The target is a putative restriction endonuclease domain-containing protein from Rhodospirillales, or possibly one domain of it: MTGHARNLMTANAFYAWLADQEDGKFELVGGEPRMLAGANRRHDRIAVNALGLLGNALVGHSCQPFTSNIHIRIPNGNLRHADVGVECGRPPDDSMEADCPFLVMEILSPRVPAFDRNDKLEEYKSIEPLGYILLVDPDYPQVRLYSRDRVGPWTSQRLEGLEAVIAFEKLPVRLLLSELYDRLEFRPRPMLVDPNGQSKFGI

The starting design is a 75-residue minibinder: SLEEYIQNTVYDQLLELLEKNEKYAGIGAKEIEILSAERDPNDESESDDPDDIDADYLVTVRLGGLIVPGYLKNQ

Structure prediction before any mutation:
Amino acid sequence: MTGHARNLMTANAFYAWLADQEDGKFELVGGEPRMLAGANRRHDRIAVNALGLLGNALVGHSCQPFTSNIHIRIPNGNLRHADVGVECGRPPDDSMEADCPFLVMEILSPRVPAFDRNDKLEEYKSIEPLGYILLVDPDYPQVRLYSRDRVGPWTSQRLEGLEAVIAFEKLPVRLLLSELYDRLEFRPRPMLVDPNGQSKFGI
Amino acid sequence: SLEEYIQNTVYDQLLELLEKNEKYAGIGAKEIEILSAERDPNDESESDDPDDIDADYLVTVRLGGLIVPGYLKNQ
């Protein structure tokens, strides 16, 4: 099967098209394939640390981690990649899609526009089985955790500092930020302030 | 790049500030834009490199329909 109209691909057409590509990682956004930019070493170290921590914590559990090679189906028809995920289904071995995704982690990147990062967040929030979304800053030890109970709205909290711990009520996992950020060094975080020397930016 | 670094740093801190301030309720991530950034020529940086991330920057941001000046101060 060779390519057909790329502008309005279904998921099945996208996977057939993807099989003909020699390299690159793609998402399906608005019926069009979108190539993803590569990640740097800082991003990769956090992803590896996270997969190791999740893999160890979930040995024997019905939920299992997956890498950025697996697509996540969005109710709006998009197919996205998270940097790290946890799924609680059991997909066939030849599947390219997460089955019952429960947790996704996005490791933020300077090459991802802020508005696209926001679009992905709202798309993830629309996934019915999903209970956790983590946004990880690669440059400062901080994580934003979005959580949802089965019947409640999404809430968020910001965890900051290498001593912080992320605990999940619905998974037997605790992520210590010093372990998530293992082997990374940080520069002091610049501060946004009032241009007239006040400590608070116009807010 | 330097532009990307400044935009991400300013953007993230704006999100934190907006979440703590009910005055700006209703301003979401899509309503934030960094319009400009210019290095402060009088900052305390030891480098004259115009792309120095240790420098200070005067920024102008859009928050919904509001345009606000700010200062990104390196610590």

The site takes in target residues Leu108 to Glu122, strands bearing Leu135, Asp137, Arg144 and Arg158, and a stretch from Arg187 to Gly202. All structures and binding outcomes here are computed rather than measured. Each trial changes the parent sequence, meaning the best binder so far.

## Trial 1: Positions 72 and 73

Do Leu72Glu and Lys73Arg strengthen or weaken the complex? They are predicted to weaken it. Binder strand 3 trades a hydrophobic residue for an acid and one base for another. Neither version docks reliably, so contacts offer no explanation.

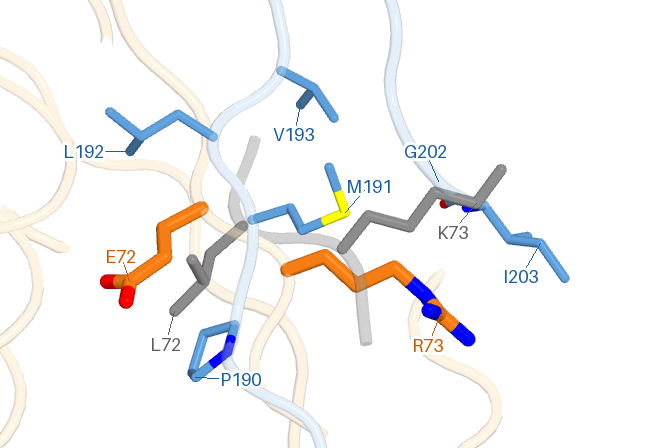
Leu72Glu and Lys73Arg, old side chains gray and new ones orange, with target Pro190 to Val193 in blue. Only one of the repeated predictions is pictured each time, with dashes for its possible hydrogen bonds; the discussion ignores those that don't recur across predictions.

## Trial 2: Positions 58 and 71

Would Leu58Val and Tyr71Asn make the binder better? Probably not; it looks worse. A strand 2 side chain shrinks and strand 3 loses an aromatic ring, while the binder's placement stays uncertain.

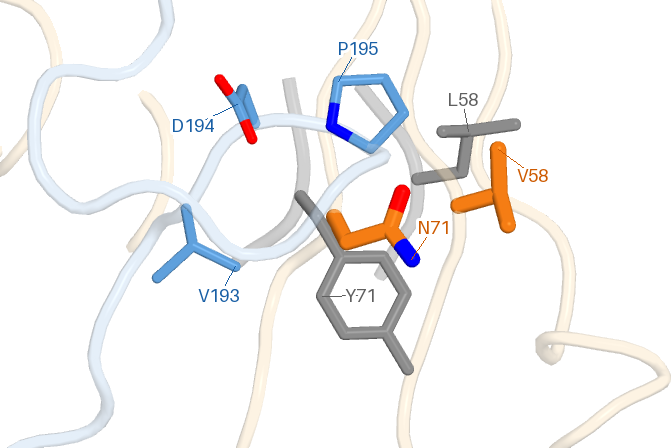
Tyr71Asn and Leu58Val with target Val193, Asp194 and Pro195.

## Trial 3: Positions 10 and 71

Is the binder worse after Val10Phe and Tyr71Val than the parent sequence? Yes, it is expected to bind worse. Helix 1 gains bulk and strand 3 a branched residue, with no dependable interface to show why they lose.

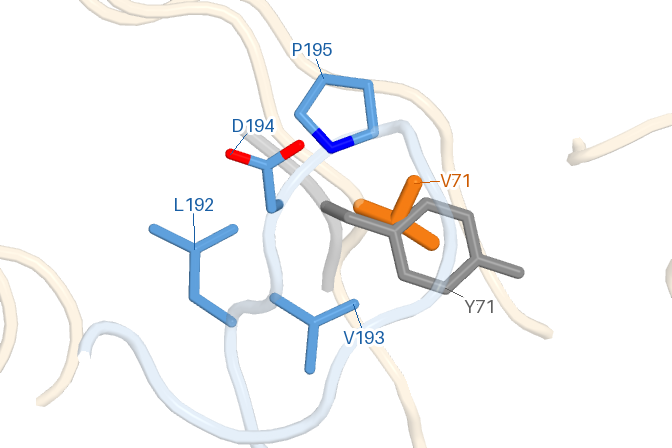
Tyr71Val with target Leu192 to Pro195.

## Trial 4: Positions 11 and 71

Is there any binding benefit from Tyr11Pro and Tyr71Gly? None; they are a predicted liability. Proline may disturb helix 1 and glycine loosen strand 3, an inference from chemistry alone.

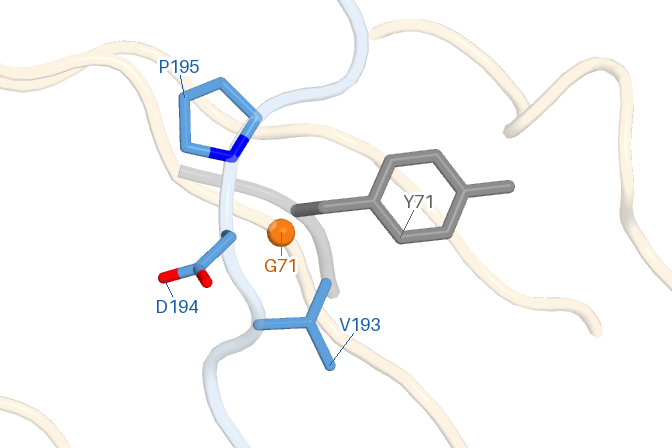
Tyr71Gly with target Val193, Asp194 and Pro195.

## Trial 5: Positions 13, 21 and 69

Does the design bind better with Gln13Tyr, Asn21Trp and Pro69Ile? No, worse, by prediction. Larger, more hydrophobic side chains in helix 1, a loop and strand 3 leave the docking unresolved.

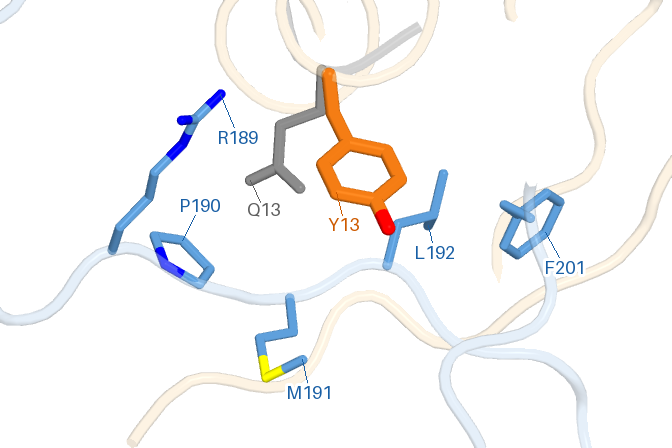
Gln13Tyr with target Arg189 to Leu192 and Phe201.

## Trial 6: Positions 30 and 73

Do Lys30Leu and Lys73Phe strengthen or weaken the complex? They weaken it, as modelled. Hydrophobic residues replace positive charges in a loop and strand 3, without yielding trustworthy contacts.

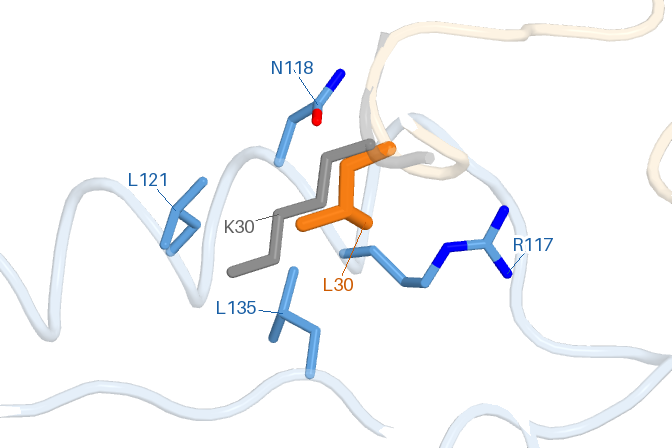
Lys30Leu with target Arg117, Asn118, Leu121 and Leu135, the old binder overlaid on the new pose.

## Trial 7: Positions 58 and 72

Would Leu58Phe and Leu72Asp improve the binder? Probably not; the prediction is worse. Aspartate generally suits strands poorly, but with the placement unsettled, either change could be responsible.

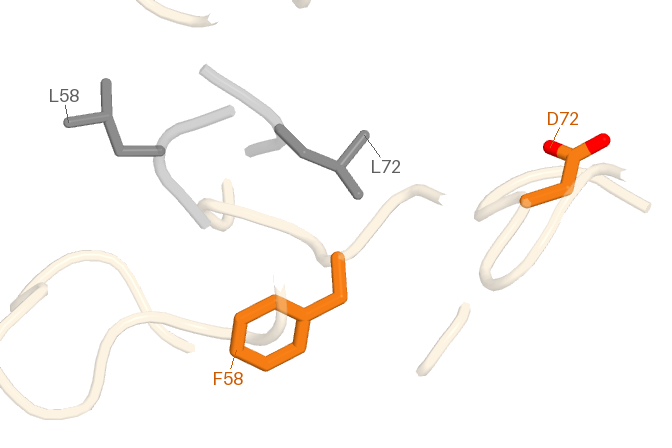
Leu72Asp and Leu58Phe, the old binder overlaid on the new pose, with no target residue near enough to draw.

## Trial 8: Positions 29 and 59

Is the binder worse after Ala29Pro and Val59Ala? Yes, computed binding is worse. A loop may stiffen and strand 2 loses bulk, but no reliable contacts reveal the cause. The starting design remains the parent sequence.

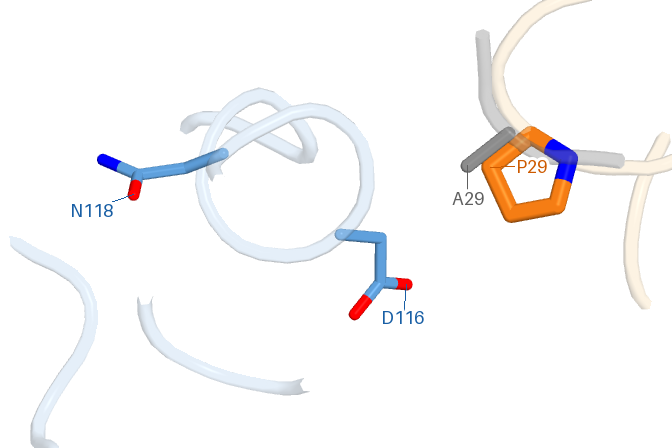
Ala29Pro with target Asp116 and Asn118.

## Trial 9: Positions 70 and 71

Is there any binding benefit from Gly70Ala and Tyr71Ile? Yes, a predicted benefit, and both carry forward. The binder now settles into a defined position. Its Ala70 rests against target Leu192, while its Ile71 touches target Pro195 and forms a backbone-to-backbone hydrogen bond with target Val193.

Replacing flexible glycine and adding strand-favoring isoleucine may help strand 3 pair with the target's strand. Neither earns sole credit, and valine, also strand-favoring, loses at position 71 when accompanied by Val10Phe.

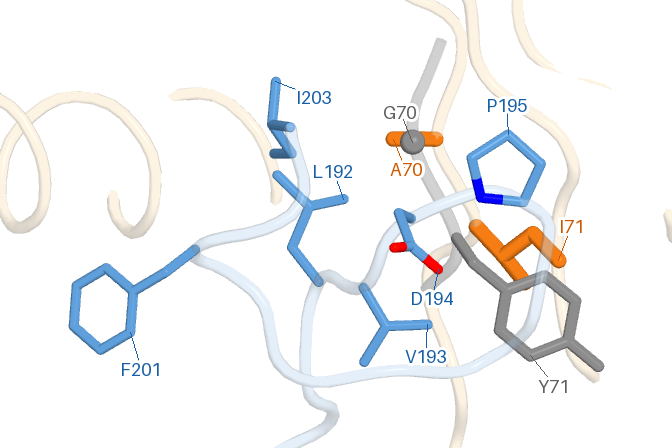
Tyr71Ile and Gly70Ala with target Leu192 to Pro195, Phe201 and Ile203.

## Trial 10: Positions 12 and 51

Does the design bind better with Asp12Met and Asp51Glu? Yes, far better by prediction, and both are kept. In helix 1, binder Asp12 sits near the likewise negative target Asp137. Methionine instead nestles among target Leu108, Leu135, Asp137 and Gln142, plausibly replacing repulsion with packing. Binder loop residue 51 makes no lasting contact in either form.

Elsewhere, binder Tyr5, Asn8 and Thr9 gain contact with target Asp139, Leu108 and Pro190 respectively, while binder Glu4 and Asn8 lose hydrogen bonds to the target's backbone.

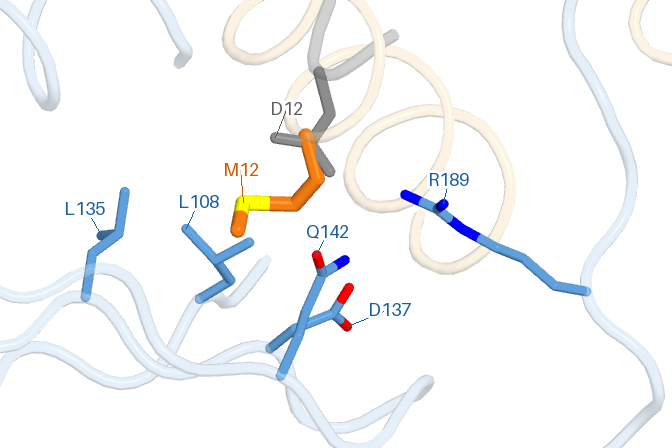
Asp12Met with target Leu108, Leu135, Asp137 and Gln142.

## Trial 11: Positions 12 and 30

Do Met12Asp and Lys30Asp strengthen or weaken the complex? They greatly weaken the modelled complex and are dropped. Binder Asp12 forms a salt bridge with target Arg117, but gives up methionine's packing and again lies near target Asp137. Binder loop residue 30 loses touch with target Asn118, and binder Tyr5, Asn8 and Tyr11 lose packing contacts. The salt bridge apparently cannot repay these costs.

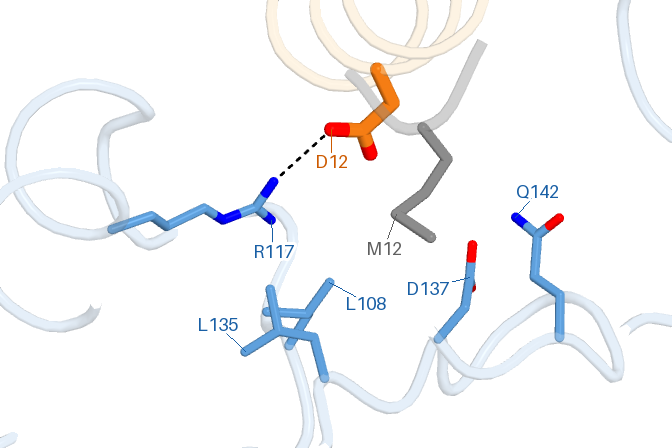
Met12Asp with target Leu108, Arg117, Leu135, Asp137 and Gln142.

## Trial 12: Positions 8 and 11

Would Asn8Ser and Tyr11His make the binder better? Probably not; it looks far worse, so the parent sequence stands. Both original helix residues lean on target Leu108, and binder Tyr11 also touches target Arg117 and hydrogen-bonds to target Asn118. With the smaller replacements, reliable docking disappears, perhaps because one or both cannot reach those partners.

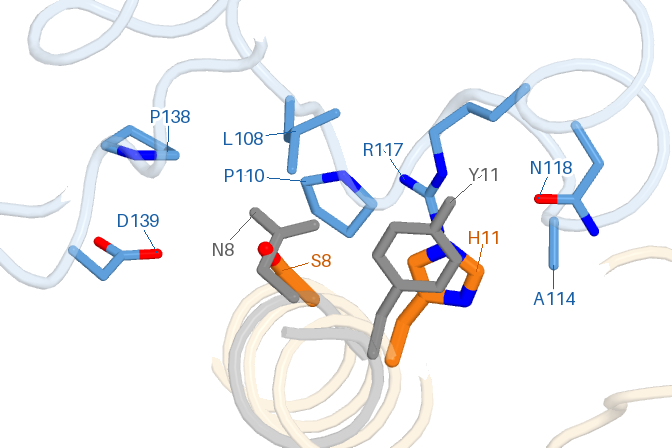
Asn8Ser and Tyr11His with target Leu108, Ala114, Arg117 and Asn118.

## Trial 13: Positions 12, 21 and 68

Is the binder worse after Met12Asp, Asn21Asp and Val68Lys than the parent sequence? Yes, it is expected to bind far worse, and none is kept. Binder Asp12 again trades packing for a salt bridge with target Arg117, close to negative target Asp137. Binder residue 21 loses a glancing contact with target Gly202. On strand 3, binder Lys68 retains contact with target Phe201, adds target Ile203 and hydrogen-bonds to the target's Gly202 backbone. Two large losses sharing Met12Asp implicate that change, though neither isolates it.

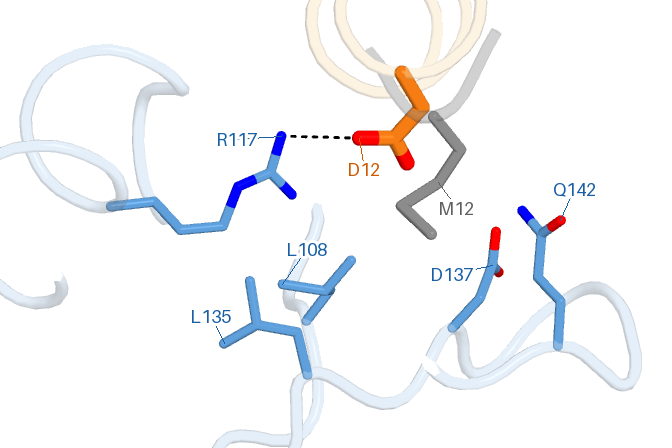
Met12Asp amid target Leu108, Arg117, Leu135, Asp137 and Gln142.

## Trial 14: Positions 4, 33 and 68

Is there any binding benefit from Glu4Ala, Glu33Ser and Val68Ile? Yes, a predicted benefit, and all three are kept. Binder residue 4 loses a hydrogen bond to target Asn40 but now touches target Arg111 as well as Pro110. On strand 1, binder Ser33 meets target Phe115, whereas glutamate has no steady partner. Binder Ile68, like valine, lies against target Phe201.

Binder Ser1 also gains a backbone hydrogen bond with target Pro110, and binder Gln7 reaches target Pro113 and Phe115, although binder Tyr11 leaves target Arg117. Smaller, neutral residues may allow a closer approach here.

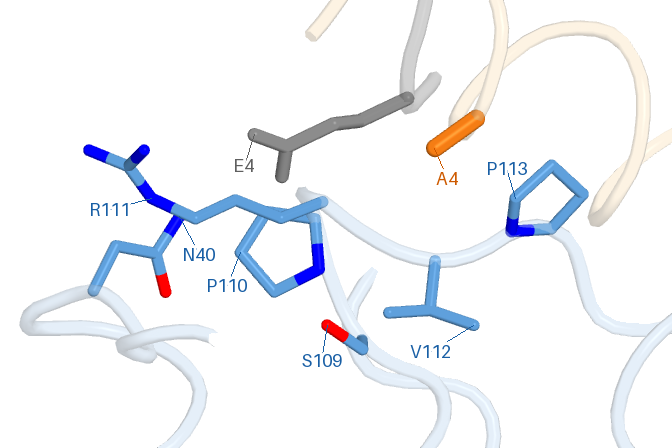
Glu4Ala with target Asn40 and Ser109 to Pro113.

## Trial 15: Positions 16, 24 and 29

Does the design bind better with Glu16Val, Tyr24Phe and Ala29Ile? No, far worse by prediction, and they are discarded. In the parent sequence, Glu16 on helix 1 forms salt bridges with target Arg158 and Arg189. In the binder's loops, Tyr24 grazes target Gly202 and the Ala29 backbone hydrogen-bonds to target Asn118. The variant has no dependable placement. Losing the acid is a plausible cause, though the other changes may contribute.

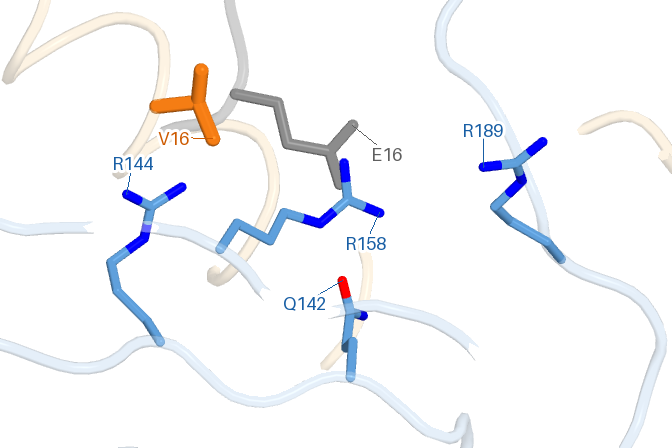
Glu16Val with target Gln142, Arg144, Arg158 and Arg189.

## What the target wants

The best design comes from trial 14 and carries Glu4Ala, Asp12Met, Glu33Ser, Asp51Glu, Val68Ile, Gly70Ala and Tyr71Ile: SLEAYIQNTVYMQLLELLEKNEKYAGIGAKEISILSAERDPNDESESDDPEDIDADYLVTVRLGGLIIPAILKNQ

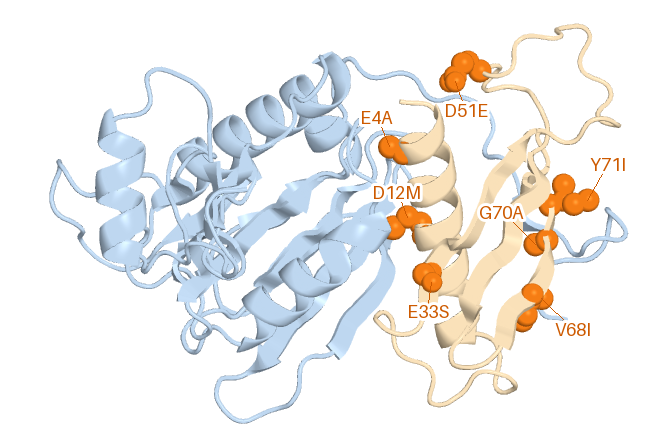
The whole complex, target pale blue and binder pale orange, with side chains that differ from the start as orange spheres.

The predictions favor an interface carried by binder helix 1 and strand 3. On the helix, they favor uncharged, hydrophobic Met12 against target Leu108 and Asp137, acidic Glu16 beside target Arg158 and Arg189, and Asn8 and Tyr11 for combined packing and hydrogen bonding. On the strand, they favor small Ala70 with branched Ile71; the backbones of binder Ile71 and Lys73 pair with target Val193 and Met191.

Hydrophobic binder residues, including Leu14, Ile32, Ile68 and Leu72, between them cover target Phe115, Leu192 and Phe201, and small neutral residues appear to suit binder positions 4 and 33. Although every change is tested in company, the predictions argue against aspartate at binder position 12, removing the acid at 16, shrinking 8 and 11 together, or placing an acid at 72.